Interviewer: The target is a bacterial DUF4242 domain-containing protein, possibly one domain of it: MPRYVVERDLPDAGKLSSSDLQGISQKSCDVLEQLGPKVQWVESYVTDDKVYCVYISPDETLIRKHAELGEFPVTSIKEVKTIIDPTTAE

The starting design is a 90-residue minibinder: SMSLRELIREFIEVAEEYVKIARKRSEEAKKRRKELKARLEELSEEIYEKMVEEGMSAKERHKYDPRAAFGSGSAALIKRAIAKTKKYLS

Co-folded model of the target and the binder:
């Protein structure tokens, strides 16, 4: 099933407290329960002013619906074509 | 049909064989890794579907699901998937 990276502009994201992140994460989980299990949230990377979220989903439409219901910003959605790491050099 | 535990045991067996041969450079090893990886991808989808059928929440599936931890191409990602699925059996 396809994997996607979602880029989100979120000013001062790197300053969010653990409590803020817990609340955002709970809201994401609540929306996932509404959408059903076809869209799967894998993990997110929080930087100074951006969040990069990884999903497994049959298509982009469910990822956009998740963002709409959760009121999460979307700057871009890109399908992952392959994953590489140091062992790919072998 | 296989139970969730039986699917996870098979995933671990196939994944452990992949890890054992991960650094071997023969053409036979490369062919075998492609076969093992294809089987791991099938098993990861079946495991996720079985977790859904059994009524596991998104939070519960995230704890044990190899699909979230499993990516293509690296022994490191497959080792992570083994560790994650083994938690379900313990």
């Amino acid at each position: 099933m396809p994997r996607y990276v979602v880029e989100r502009d979120l000013p001062d994201a790197g300053k969010l407290s653990s409590s803020d992140l817990q609340g955002i994460s709970q809201k994401s989980c609540d929306v996932l329960e509404q959408l059903g299990p076809k869209v799967q949230w894998v993990e997110s990377y929080v930087t100074d002013d951006k969040v990069y979220c990884v999903y497994i989903s049959p298509d982009e439409t469910l990822i956009r619906k998740h963002a709409e219901l959760g009121e999460f910003p979307v700057t871009s959605i890109k399908e992952v074509k392959t994953i590489i790491d140091p062992t790919t050099a072998e | 049909s296989m139970s969730l535990r039986e699917l996870i045991r098979e995933f671990i067996e196939v994944a452990e064989e992949y890890v054992k041969i991960a650094r071997k450079r023969s053409e036979e090893a490369k062919k075998r890794r492609k076969e093992l990886k294809a089987r791991l991808e099938e098993l990861s989808e079946e495991i996720y579907e079985k977790m859904v059928e059994e009524g596991m929440s998104a939070k519960e599936r995230h704890k044990y699901d190899p699909r979230a931890a499993f990516g293509s191409g690296s022994a490191a990602l497959i080792k992570r998937a083994i560790a994650k699925t083994k938690k379900y059996l313990s």

Where does it sit?

Designer: On a surface spanning the target's helix around Gln26 and Glu33, the Pro37 loop, strand residues such as Gln40 and Val42, and both ends of the chain, including Thr82 to Glu90. All structures and outcomes here come from computer prediction, with nothing measured at the bench.

Interviewer: The first design changes the binder's tyrosine 48 to glutamine, arginine 67 to lysine and alanine 75 to glutamine. What happens?

Designer: Tyr48, in helix 2, hydrogen-bonds to target Pro37's backbone and lies against Gln40. Loop residue Arg67 bonds to target Gln40 and rests on Ile56, while Ala75, in helix 4, grazes target Thr87. The modelled interface deteriorates. No reliable placement emerges, and the blame can't be divided among the changes.

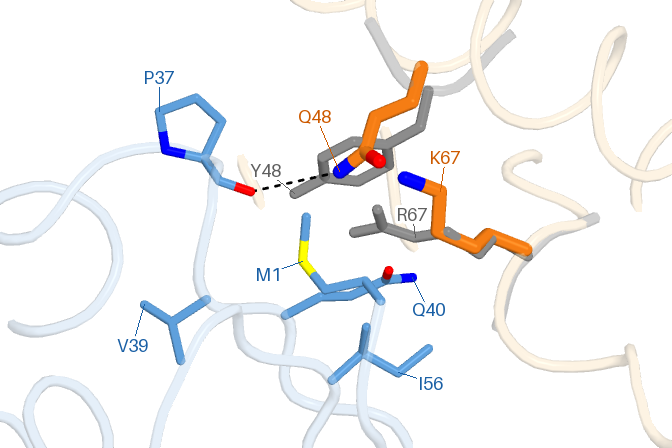
Arginine 67 to lysine and tyrosine 48 to glutamine near target Pro37, Gln40 and Ile56, with old side chains gray, new ones orange and target residues blue. Here and below, any dashes link polar atoms that lie close in one sampled model; only those that persist from model to model count as bonds in the text.

Interviewer: What about glutamate 45 to aspartate?

Designer: Glu45, in helix 2, hydrogen-bonds to the backbone of target Met1. The design scores about level with the start, which stays in place. The shorter aspartate only brushes Met1, so that bond seems dispensable.

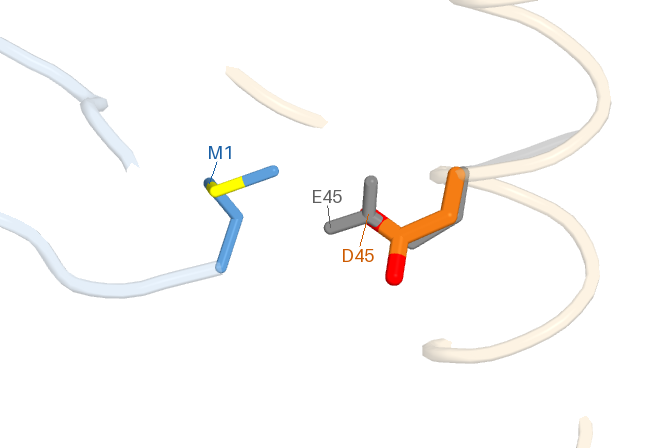
Glutamate 45 to aspartate beside target Met1.

Interviewer: And glutamate 45 to lysine?

Designer: This reverses the charge beside target Met1. It scores below the start, with no trustworthy pose. Since aspartate is tolerated, a positive charge may be unwelcome near the target's amino terminus.

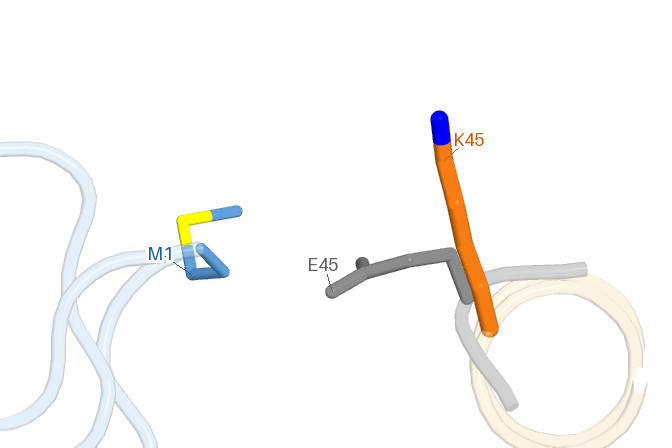
Glutamate 45 to lysine beside target Met1.

Interviewer: Suppose we change arginine 67 to tyrosine, glycine 71 to threonine and alanine 75 to methionine?

Designer: Arg67 holds target Gln40 and Ile56, loop residue Gly71 skims target Arg3 and Ile83, and Ala75 skims Thr87. The modelled interface deteriorates, and the binder's position becomes uncertain. Lost arginine bonding or crowding could be responsible.

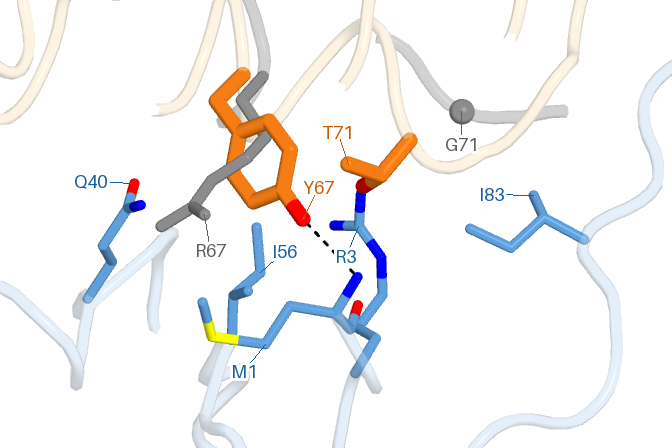
Arginine 67 to tyrosine and glycine 71 to threonine near target Arg3, Gln40, Ile56 and Ile83.

Interviewer: How about valine 52 to alanine, serine 72 to aspartate and serine 74 to arginine?

Designer: Val52, in helix 2, sits against target Pro37. In the loop, Ser72 grazes target Thr82 and Ile83, and Ser74 hydrogen-bonds to Asp85. The modelled interface improves greatly, making this the best design so far.

Ala52 still meets target Pro37, and Asp72 bonds to Thr82. Arg74 forms a salt bridge with target Asp85 and hydrogen bonds to Thr87 and Ile83's backbone. Elsewhere, binder Glu49 pairs with target Lys38, Glu45 settles against Met1 and Ala58's backbone bonds to Glu33, though Tyr48 loses its bond to Pro37. Arginine plausibly suits that acidic, polar patch, but this design alone can't assign credit.

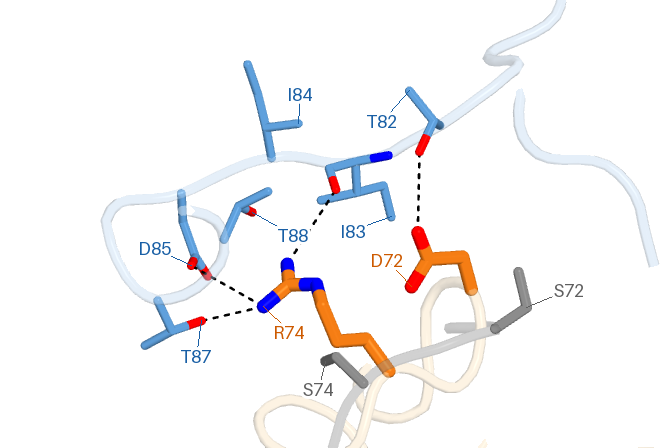
Serine 74 to arginine and serine 72 to aspartate near target Thr82, Ile83, Asp85 and Thr87, with the old binder overlaid on the new pose.

Interviewer: Carrying those three forward, what does alanine 68 to valine do?

Designer: Ala68, in the loop, rests on target Val42 and bonds through its backbone to Arg3. The design scores far below the best so far. Valine touches target Gln40 and Val42, while the backbone bond to Arg3 passes to binder Arg67. A branched side chain probably displaces a closely fitted loop.

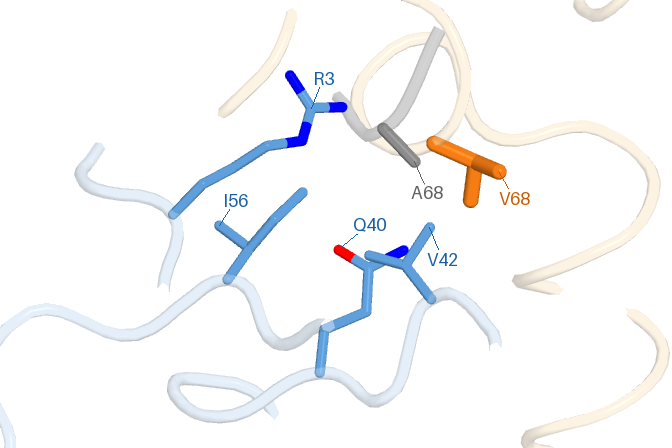
Alanine 68 to valine among target Arg3, Gln40, Val42 and Ile56.

Interviewer: And lysine 59 to phenylalanine, arginine 67 to tyrosine and alanine 68 to tryptophan?

Designer: Lys59, in helix 3, bonds to target Gln26 and leans on Cys29. Arg67 reaches target Pro37, Gln40 and Ile56, and Ala68 meets Arg3 and Val42. The modelled interface deteriorates sharply, leaving no dependable pose. The rings may be too bulky, though none is isolated.

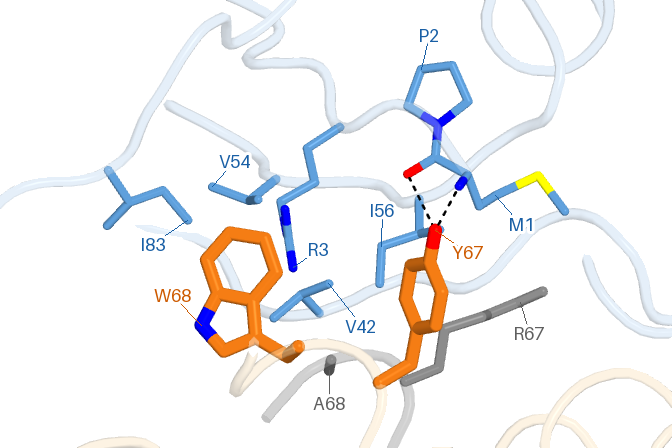
Arginine 67 to tyrosine and alanine 68 to tryptophan near target Arg3, Val42 and Ile56.

Interviewer: What of arginine 23 to aspartate, glutamate 45 to valine and alanine 58 to tyrosine?

Designer: Loop residue Arg23, initially paired with target Glu90, now has no stable partner. Glu45 lies against target Met1, and Ala58, in helix 3, has its backbone bond to Glu33. This scores well below the best design so far.

Asp23 finds no lasting contact, and Val45 hardly reaches target Met1. Tyr58 presses on target Cys29, Leu32 and Trp41, bonding to Trp41's backbone. Binder Glu49 gains target Pro37 but loses Lys38, and Lys59 leaves Cys29. The new contacts may come at the expense of more useful ones.

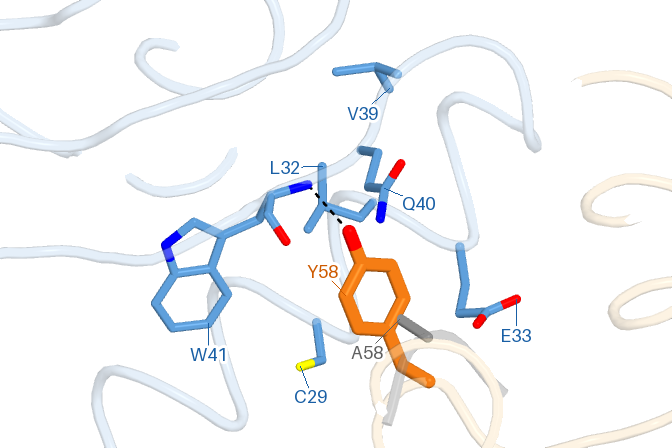
Alanine 58 to tyrosine near target Cys29, Leu32, Glu33 and Trp41.

Interviewer: Then arginine 23 to tyrosine, glutamate 45 to glutamine and glutamate 49 to glutamine?

Designer: Arg23 is unpartnered, Glu45 touches target Met1, and Glu49, in helix 2, forms the salt bridge with target Lys38. The modelled interface deteriorates badly, with no credible placement. Neutralizing the acids could matter, but Tyr23 can't be excluded.

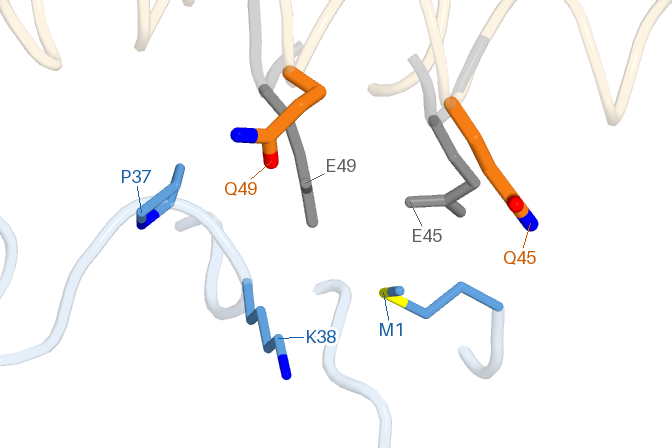
Glutamate 49 to glutamine and glutamate 45 to glutamine near target Met1, Pro37 and Lys38.

Interviewer: How does alanine 76 to glutamine fare?

Designer: Ala76, in helix 4, nestles against target Thr87. The change scores below the best design so far. Glutamine still touches Thr87, so the contacts don't explain the drop.

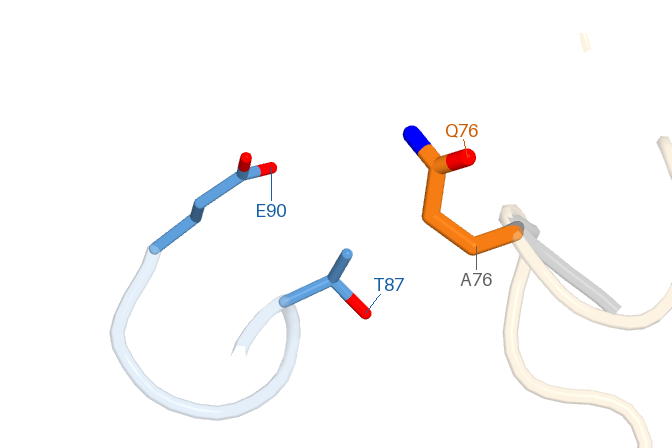
Alanine 76 to glutamine near target Thr87 and Glu90.

Interviewer: And alanine 58 to valine?

Designer: Ala58 offers just its backbone bond to target Glu33. The modelled interface improves, and this becomes the best design so far. Valine keeps the bond and fits against target Leu32 and Glu33, while binder Glu49 gains contact with Pro37. A compact hydrophobic group probably fills spare room without disturbing its neighbors.

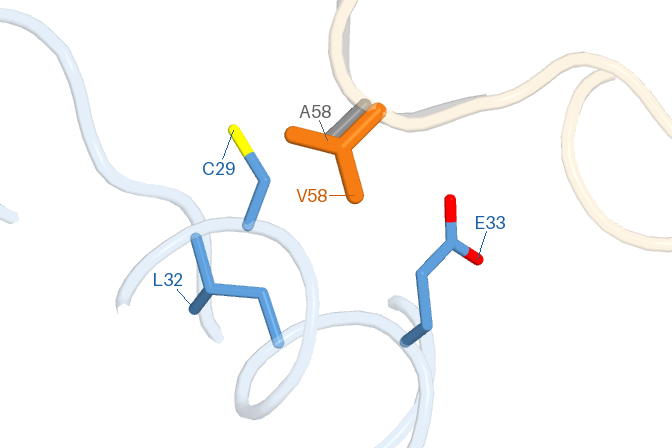
Alanine 58 to valine beside target Cys29, Leu32 and Glu33.

Interviewer: With Val58 kept, what about glutamate 49 to arginine, histidine 62 to phenylalanine and alanine 76 to methionine?

Designer: Glu49 engages target Pro37 and Lys38, His62 in helix 3 grazes target Val42, and Ala76 meets Thr87. The result scores far below the best design so far. Arg49 has no lasting contact, Phe62 only skims target Trp41 and Val42, and Met76 skims Thr87, although binder Arg23 regains Glu90. Repulsion from target Lys38 is a plausible but unproven contributor.

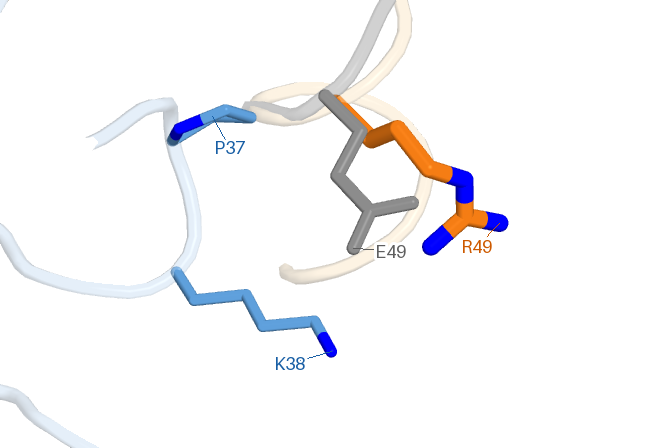
Glutamate 49 to arginine near target Pro37 and Lys38.

Interviewer: What if we revert arginine 74 to serine?

Designer: Arg74 pairs with target Asp85 and bonds to Thr87, Thr88 and Ile83's backbone. The modelled interface deteriorates. Serine merely brushes target Asp85 and Thr87, which suggests arginine supplies part of the earlier gain.

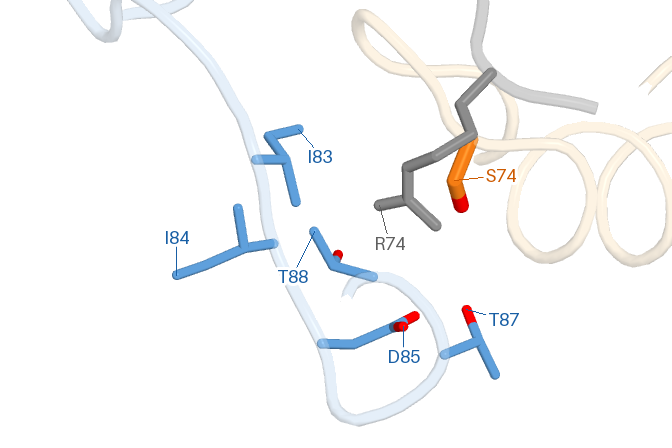
Arginine 74 to serine near target Ile83, Asp85, Thr87 and Thr88.

Interviewer: And alanine 52 back to valine?

Designer: Ala52 sits against target Pro37. The reversion scores far below the best design so far. Valine touches Pro37 too, and binder Arg23 picks up target Glu90, so the contacts don't account for it. Perhaps alanine lets helix 2 approach more closely.

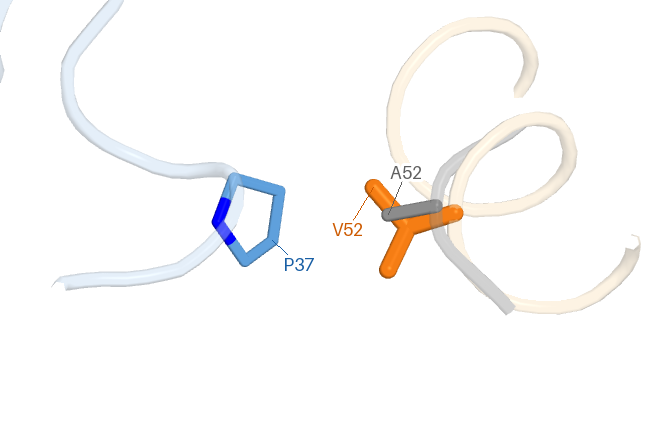
Alanine 52 to valine beside target Pro37.

Interviewer: What does valine 58 to tyrosine do?

Designer: Val58 fits against target Leu32 and Glu33, with its backbone bond to Glu33. The modelled interface deteriorates steeply. Tyrosine contacts target Cys29 and Leu32 and bonds to Glu33, but binder Lys59 loses both Gln26 and Cys29. The ring seems to crowd out its neighbor, echoing the earlier Tyr58 design.

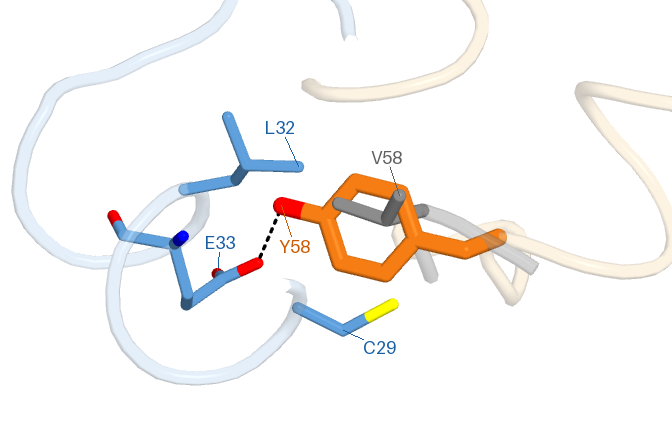
Valine 58 to tyrosine beside target Cys29, Leu32 and Glu33.

Interviewer: How about arginine 74 to lysine?

Designer: That keeps the positive charge where Arg74 meets target Ile83, Asp85, Thr87 and Thr88. It scores below the best design so far. Lysine only grazes target Ile83 and Thr88, and binder Ala76 leaves Thr87, while Arg23 gains Glu90. Charge alone appears insufficient. Arginine's broad guanidinium group can donate hydrogen bonds in several directions.

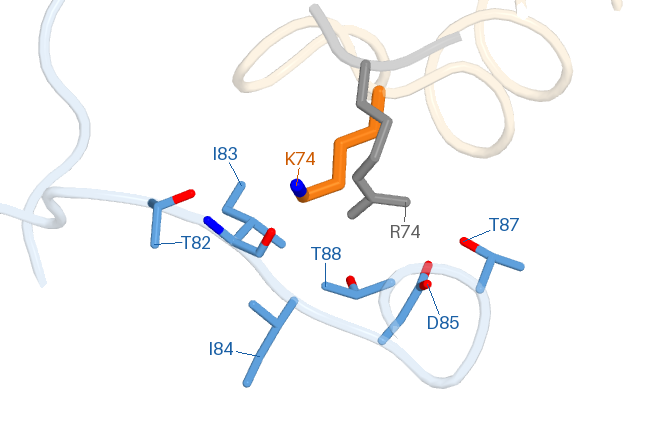
Arginine 74 to lysine near target Ile83, Asp85, Thr87 and Thr88.

Interviewer: And tyrosine 48 to glutamine by itself?

Designer: Tyr48 lies across target Pro37 and Gln40. The modelled interface deteriorates greatly. Glutamine just skims target Pro37 and Lys38, and binder Glu45 and Glu49 lose their contacts. New links from binder Arg67 to target Lys38 and from Arg80 to Asp85 don't compensate. The flat ring probably seats helix 2 on the proline.

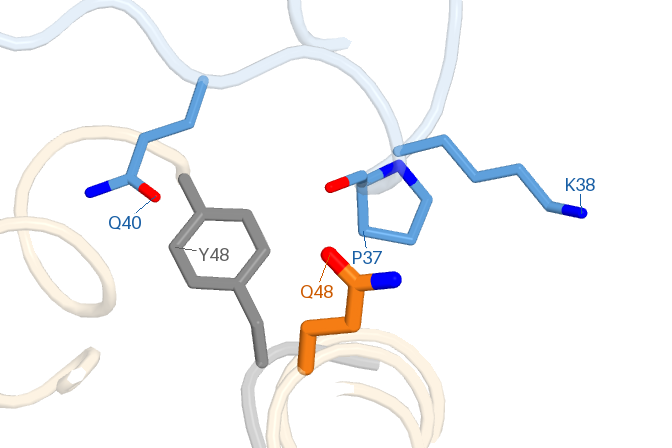
Tyrosine 48 to glutamine near target Pro37, Lys38 and Gln40.

Interviewer: What about alanine 68 to valine, now with Val58 present?

Designer: Ala68 still has target Val42 and its backbone bond to Arg3. The design scores below the best so far. Valine loses Val42 and scarcely reaches Arg3, although binder Arg74 settles against target Thr88 and Arg80 pairs with Asp85. Again, the loop seems short of room.

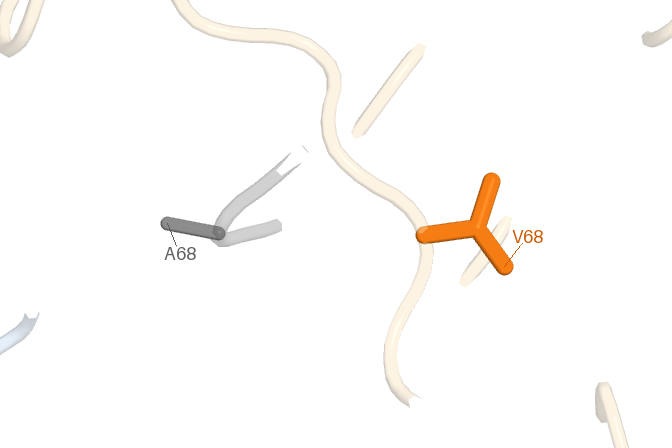
Alanine 68 to valine, with the old binder overlaid on the new pose and no target residue close enough to draw.

Interviewer: And arginine 23 to methionine, glutamate 49 to aspartate and arginine 61 to tyrosine?

Designer: Arg23 brushes target Glu90, Glu49 holds Pro37 and Lys38, and Arg61, in helix 3, forms a salt bridge with target Glu33. This scores far below the best design so far and yields no convincing pose. Weakened charge pairing might explain it, but the changes can't be separated.

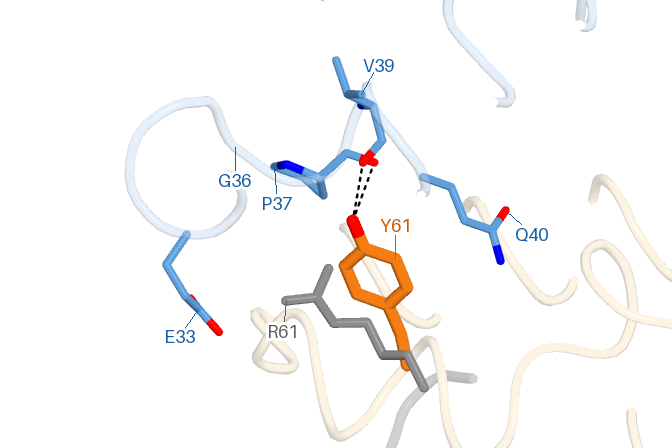
Arginine 61 to tyrosine near target Glu33, Pro37 and Gln40.

Interviewer: Which design comes out best overall?

Designer: The one combining Ala52, Val58, Asp72 and Arg74. Its predicted interface is confident and scores far above the start: SMSLRELIREFIEVAEEYVKIARKRSEEAKKRRKELKARLEELSEEIYEKMAEEGMSVKERHKYDPRAAFGDGRAALIKRAIAKTKKYLS

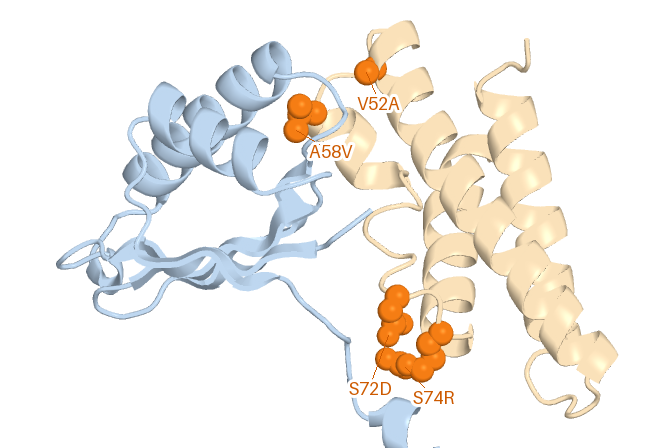
The final complex, with the target pale blue, the binder pale orange and side chains differing from the start as orange spheres.

Interviewer: So what does this target want from a binder?

Designer: The predictions favor a close fit around target Pro37, with the binder's tyrosine ring at 48 and a small alanine at 52. They favor compact, hydrophobic valine at 58 against target Leu32 and Glu33, arginine at 74 for the patch around target Asp85, and alanines at 68 and 76 against target Val42 and Thr87.

Binder Glu49, Lys59, Arg61 and Arg67 add polar links to target Lys38, Gln26, Glu33 and Gln40 respectively, but they change only in combinations, so their individual worth is uncertain, as is Asp72's. Either acid appears acceptable at 45.

The predictions argue against lysine at 45, serine or lysine at 74, glutamine at 48, larger side chains at 52, 68 or 76, and a tyrosine at 58 that makes contacts of its own while costing Lys59 its hold.